Editing a minibinder against a Firestonebacteria response regulatory domain

The target is a response regulatory domain-containing protein from Candidatus Firestonebacteria.

Target sequence: MKTILVVDDEENIRQLYSEAFKEEGYNVLLAATGTEGLEMASKNTVDLIILDIRLPDIDGLSVLEKLSRDNKKEVPPVILNSAYSGYENNSNVWLAEKYLIKSGDLEELKNTVKKIVERK

Starting binder sequence: QLSPSEEQFEKLMSLMKEIIENFPGSEEDKKALEKAYEKFKKAFPEGDIEAMKKAVAEFKRLRRALQ

Predicted complex (target, then binder):
Amino acid sequence: MKTILVVDDEENIRQLYSEAFKEEGYNVLLAATGTEGLEMASKNTVDLIILDIRLPDIDGLSVLEKLSRDNKKEVPPVILNSAYSGYENNSNVWLAEKYLIKSGDLEELKNTVKKIVERK
Amino acid sequence: QLSPSEEQFEKLMSLMKEIIENFPGSEEDKKALEKAYEKFKKAFPEGDIEAMKKAVAEFKRLRRALQ
Repeated sequence: MKTILVVDDEENIRQLYSEAFKEEGYNVLLAATGTEGLEMASKNTVDLIILDIRLPDIDGLSVLEKLSRDNKKEVPPVILNSAYSGYENNSNVWLAEKYLIKSGDLEELKNTVKKIVERK
Repeated sequence: QLSPSEEQFEKLMSLMKEIIENFPGSEEDKKALEKAYEKFKKAFPEGDIEAMKKAVAEFKRLRRALQ
């Protein structure tokens, strides 16, 4: 069973994604802050991270950089999930597997997660 | 003086270089990662954004496979 870590400071988003991905057969871990997300990624086997850019403690691009720096374990693929479209020019975005804009339609997110976790 | 996006590219190259230097694999593994990094480094002064993106994608793919 694959494990997805959702890092998002909005409780309604965390619960929406948790329900949707559990229904798809994933184990789901939730973090409300960037620091919590880093801790959970360190303590758990995580197959994919859905990462919000705007977080209350450190921004998601900084979280992504810190995850990418760690050589001690396999770095899980990261989907950046943003309410905002202006980050495409930040090269740290290229450290992510995909950059998606938050929408009310979870189908793109679900399909992207499936494609990444089923790869190889 | 580098623009903001050029500063971000320099930081990304520095990160890639640090990852290679500290990579726990063999020298052969490090050389494979270095080849992807060199593609980025060559593309950067040419402003070839697509080549730079492809180099990062190759680097990430190799790193995952070699870990």

All structures and binding outcomes here are computed predictions, and none has been measured.

The first variant, N22L/V56Q, is expected to be a weaker binder than the starting design. In the parent sequence, N22 on the binder's first helix shares a backbone hydrogen bond with target N71, and V56 on the third helix rests against target W94. The variant has no reliable modelled placement, so its contacts are unknown. A polar glutamine may suit the tryptophan ring less well than valine does, but either edit could be responsible.

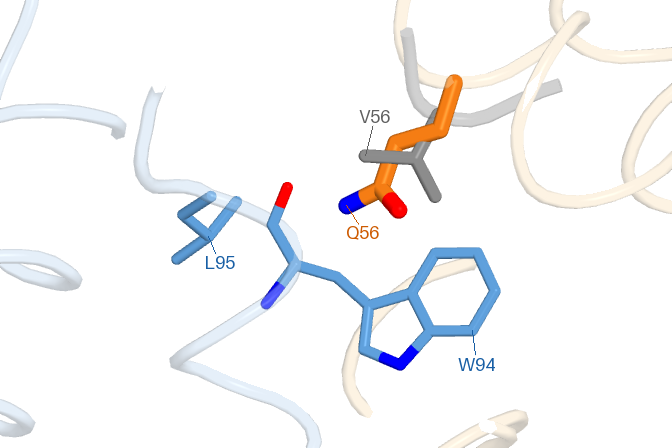
V56Q beside target W94 and L95, with the old side chain in gray, the new one in orange and target residues in blue. These views use one predicted model apiece and draw its polar contacts as dashes; the text follows the consensus of the predictions, so the two can differ.

R63A gives a predicted loss. Binder R63, on the third helix, hydrogen-bonds to target N71 and to the backbone of target S68 and D70. Alanine has neither the reach nor the donor groups for this, which probably explains why the variant finds no convincing position on the target.

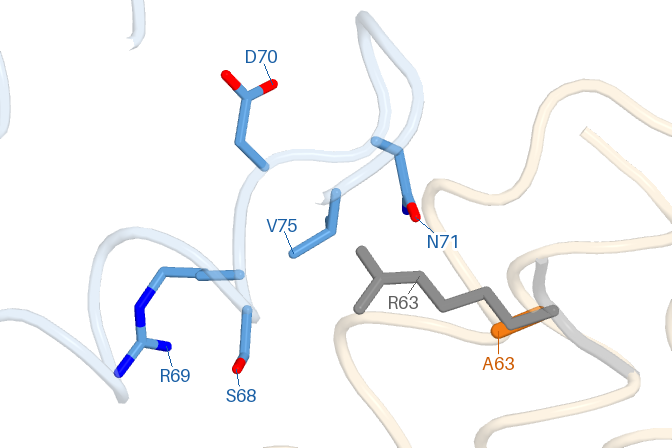
R63A, laid onto the earlier design's pose, near target S68, R69, D70 and N71.

With E18R, predicted binding weakens. Binder E18, on the first helix, lies against target R69 and forms a salt bridge with it. The new complex is too uncertain to inspect, but replacing an attraction with two neighbouring positive charges is a likely cause.

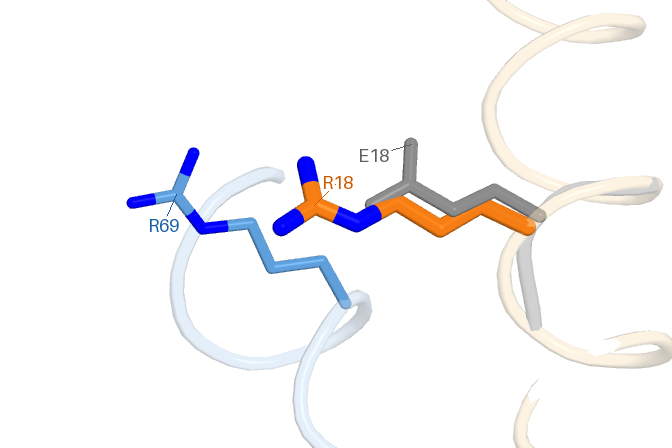
E18R beside target R69.

L12V/E18V is also a predicted loss, with no dependable binding geometry. Valine at binder position 18 cannot form the salt bridge to target R69, and at position 12 it is shorter than the leucine that touches target S91 and L95. Either change could matter. The starting design remains the parent sequence.

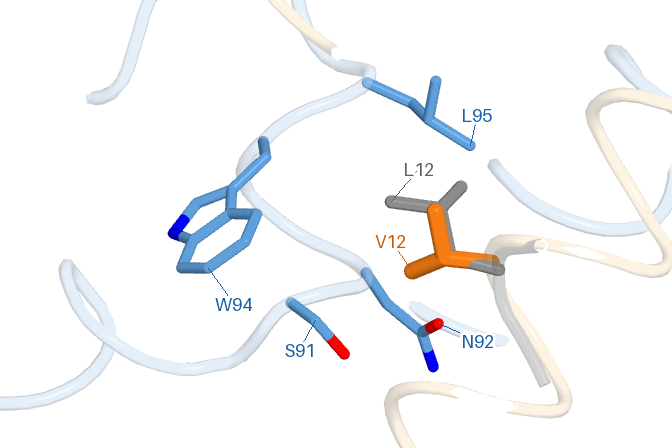
L12V near target S91, N92, W94 and L95.

F9Q is expected to be a stronger binder. Binder F9, on the first helix, lies against target S91 and W94, whereas glutamine only grazes S91. Meanwhile binder P4 comes into contact with both of those target residues, and binder L12 reaches W94. Removing the bulky ring may let the helix settle better around the tryptophan, so an edit can help even while giving up its own contacts. F9Q joins the parent sequence.

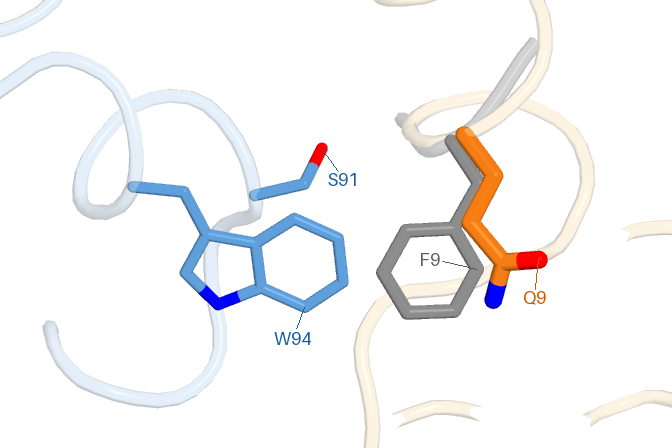
F9Q beside target S91 and W94.

Q9T/N22I/F40Y brings a large predicted loss. It alters the binder's light touch on target S91, its link to target N71, and F40, which meets target W94 from the second helix. Threonine and isoleucine branch close to the backbone and favor helices only modestly, while tyrosine adds a hydroxyl to a hydrophobic contact. With no trustworthy model of the complex, these possibilities cannot be separated.

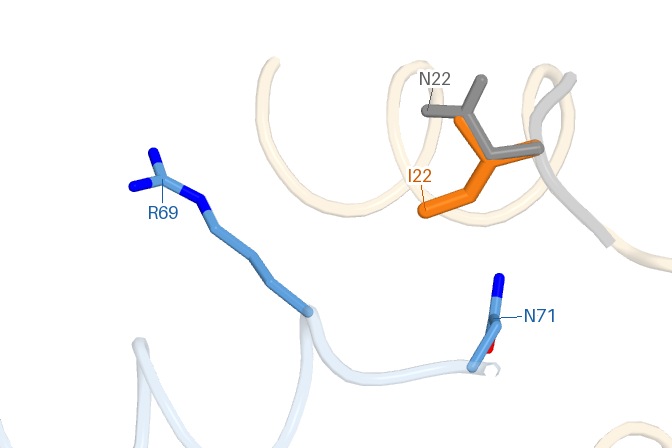
N22I near target R69 and N71.

E18I/M52Y/K53L is expected to be a much weaker binder. The acid facing target R69 disappears, and binder M52 and K53, both against target W94, change shape. The variant cannot be placed with confidence, and disruption at either site could account for that.

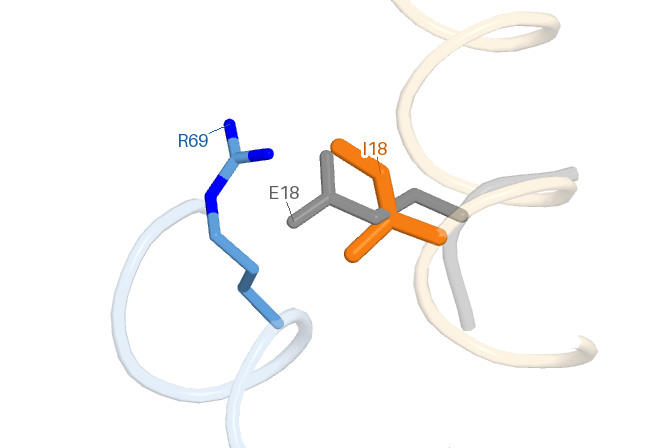
E18I, laid onto the earlier design's pose, beside target R69.

For E18M/V56R, the predicted loss is large. Methionine offers target R69 a nonpolar surface but no opposite charge, and arginine puts a long, charged side chain where binder V56 meets target W94. Both are plausible liabilities, though the model is too uncertain to show which dominates.

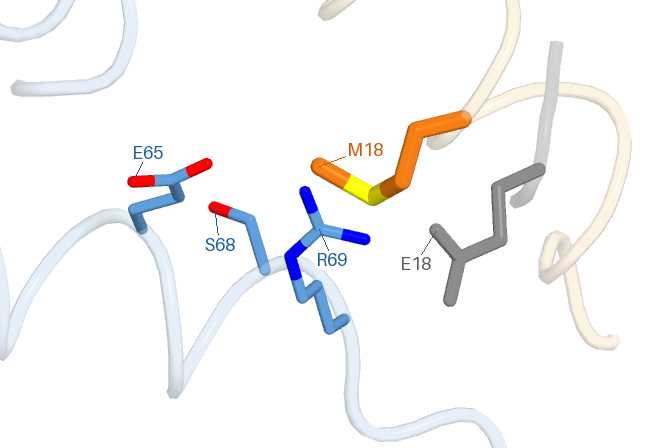
E18M near target E65, S68 and R69.

E10L/A57K/K60M produces a large predicted gain. In the parent sequence, binder K60 touches target L95 and hydrogen-bonds to the backbone of target W94 and A96. Methionine keeps the L95 contact and drops those bonds. One helical turn away, where A57 made no lasting contact, the new lysine bonds to the backbone of target A96 and E97. Binder position 10 has no persistent contact before or after.

Elsewhere, binder Q9 now meets target W94, binder V56 reaches target L95, and binder R61 forms a salt bridge with target E97, while binder P4 loses its contacts. The third helix seems to divide the work better, with a nonpolar group against the leucine and a charged donor at the exposed backbone. No edit is tested alone, so the credit is shared, and all three enter the parent sequence.

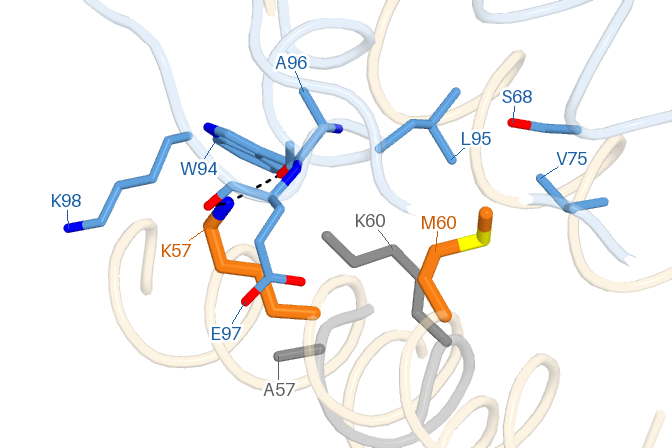
K60M and A57K near target S68, W94, L95, A96 and E97.

A32I/R63K is a predicted gain. Binder K63 keeps arginine's hydrogen bonds to the backbone of target S68 and D70, but gives up the bond to N71 and the packing against S68. New contacts join binder I19 to target R69, binder M60 to target S68, and binder R64 to target E74, while binder Q67 loses a bond to the backbone of target V75. Together with the alanine result, this suggests that the backbone bonds are what matter at position 63. Binder position 32, on the second helix, has no stable target contact, but an indirect effect is possible. Both edits are carried forward.

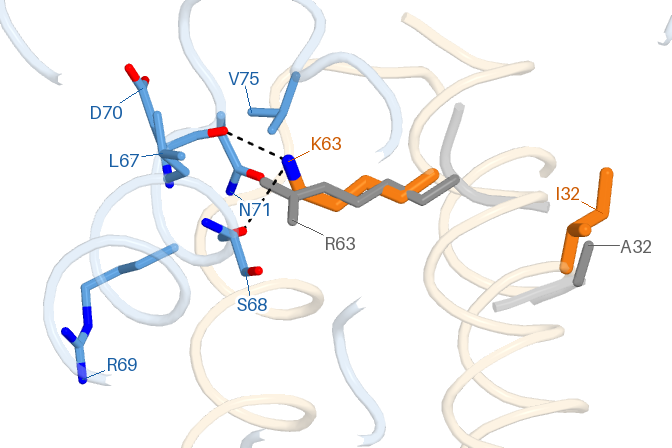
R63K and A32I, shown with target S68, R69, D70 and N71.

E18Y leads to a large predicted loss. The tyrosine makes no lasting contact with the target, the binder shifts position, and binder R64 leaves target E74. Every replacement of binder E18 so far removes the negative charge and fares worse, which suggests that the salt bridge to target R69 helps hold the binder in place.

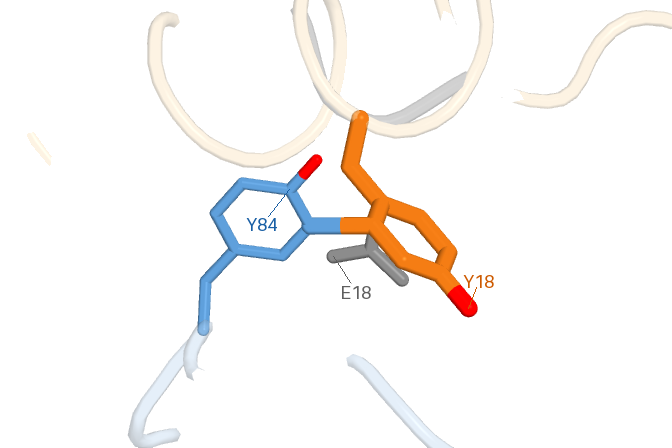
E18Y, with the old binder laid onto the new pose, shown with target Y84.

V56M is expected to be a weaker binder. Methionine touches target W94 and L95 just as valine does. Binder L12 gains a contact with target N92 and binder R64 with target V75, but binder Q8 loses its backbone hydrogen bond to target S91. Like glutamine and arginine before it, methionine is longer than valine, so this spot may favor a compact side chain.

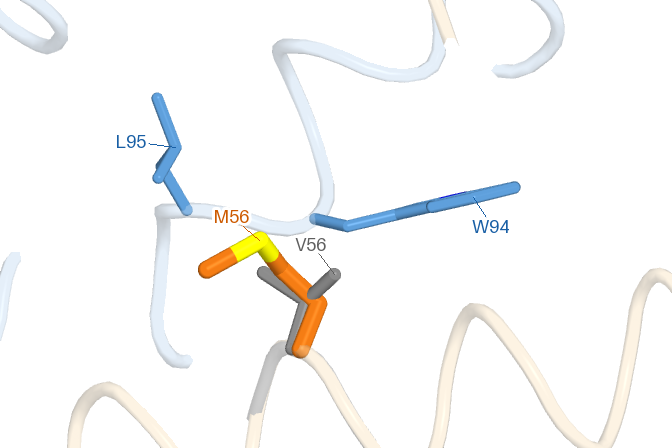
V56M against target W94 and L95.

Q9R/N22D gives a predicted loss, although binder R9 still meets target W94 and binder D22 keeps the backbone hydrogen bond with target N71. Binder E18 no longer nestles against target R69, but the contacts do not clearly explain the result.

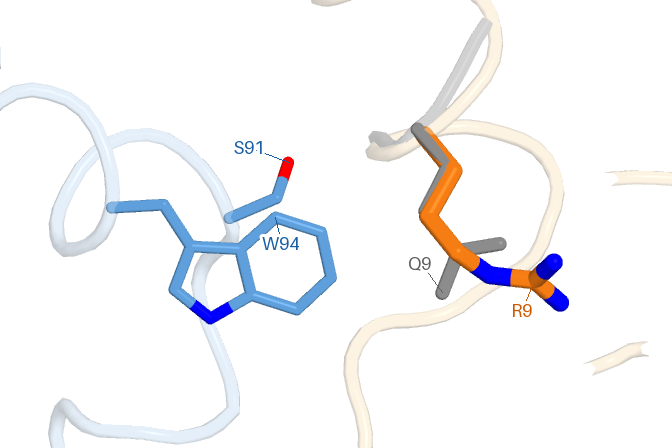
Q9R beside target S91 and W94.

With I19H, the predicted loss is large. Binder I19, on the first helix, lies against target R69 and shares a backbone hydrogen bond with target N71. The variant has no reliable modelled placement. A flat, polar ring may be a poor substitute for isoleucine's branched hydrocarbon here.

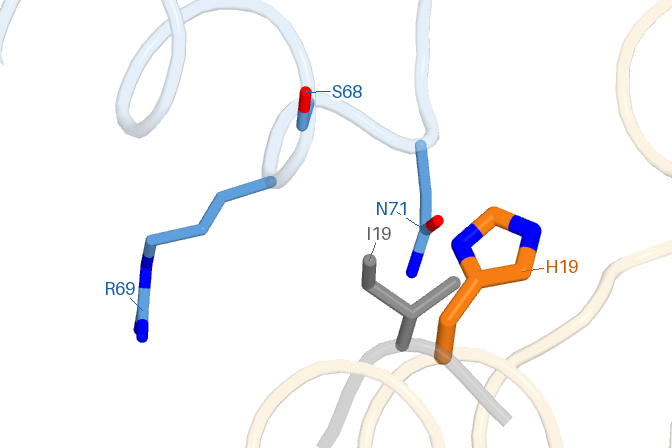
I19H near target S68, R69 and N71.

I19S/M52V is expected to be a much weaker binder. Binder V52 still contacts target W94, but binder S19 only brushes target S68 and N71. Binder E18 loses its packing against target R69, and binder N22 and Q8 lose their backbone bonds to target N71 and S91. New contacts from binder Q8, L15 and K57 to target N92, S68 and W94, respectively, apparently do not compensate. As with histidine, losing the aliphatic side chain at position 19 is a likely cause, though M52V may contribute.

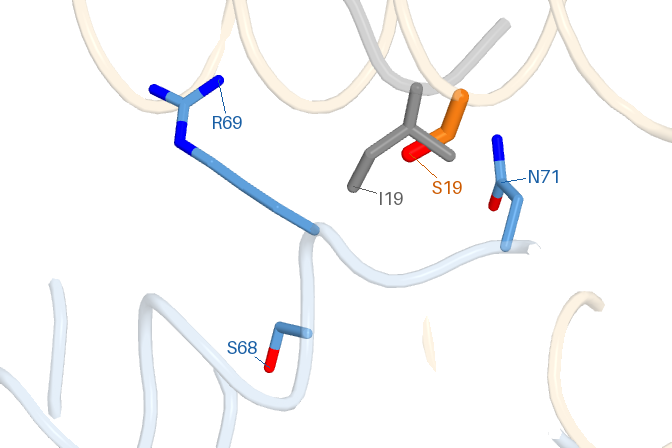
I19S near target S68, R69 and N71.

L15Y/I49V results in a large predicted loss. Binder L15, on the first helix, spans target R69 and L95. Tyrosine keeps R69 and hydrogen-bonds to target E65, but leaves L95, while binder V49 still touches target W94. Binder R64 trades target E74 for V75, and the binder loses Q8's bond to target S91 and E18's packing against target R69. A new hydrogen bond seems not to repay the disturbed fit, although the two edits cannot be separated.

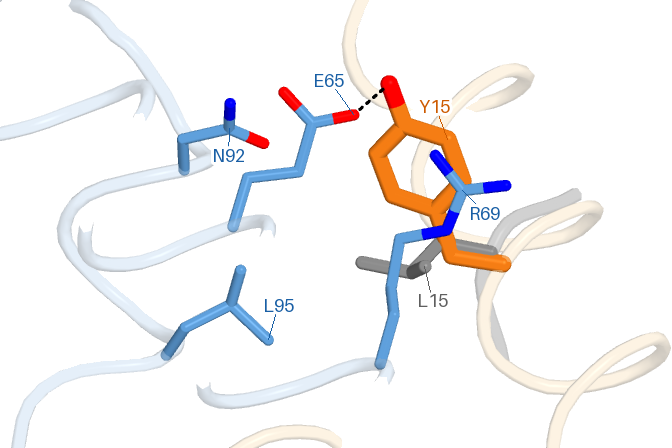
L15Y near target E65, R69, N92 and L95.

The best design overall carries F9Q/E10L/A32I/A57K/K60M/R63K. It has a confidently modelled interface and is expected to be a much stronger binder than the starting design.

Final binder sequence: QLSPSEEQQLKLMSLMKEIIENFPGSEEDKKILEKAYEKFKKAFPEGDIEAMKKAVKEFMRLKRALQ

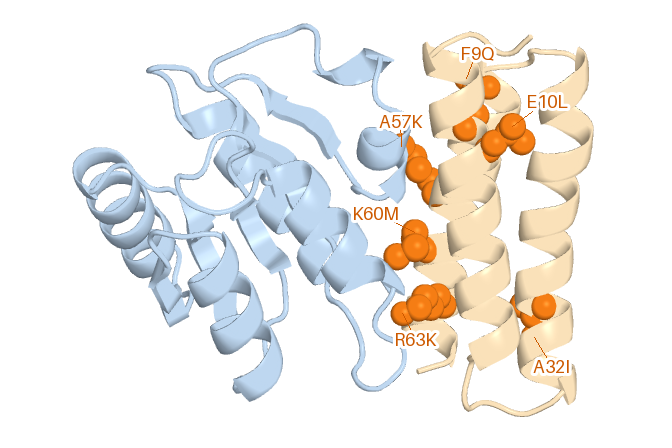
The whole final complex, with the target in pale blue, the binder in pale orange and side chains that differ from the start as orange spheres.

The predictions favor a binder that surrounds target W94 and L95 with mostly nonpolar surface, supplied by binder L12, L15, F40, I49, M52, K53, V56 and M60. Binder position 56 appears to need a compact hydrophobic side chain, and position 9 does better with glutamine than phenylalanine. At target R69 and N71, they favor an acid at binder position 18 and an aliphatic side chain at 19, with N22 and P24 alongside.

Along the binder's third helix, the favored design uses lysines at 57 and 63 to bond to the target backbone at A96/E97 and S68/D70, and arginines at 61 and 64 to pair with target E97, despite the nearby positive charge of target R119. The predictions argue against removing the acid at binder position 18, stripping the donor from 63, making 19 polar or lengthening 56, and less certainly against an aromatic ring at 15.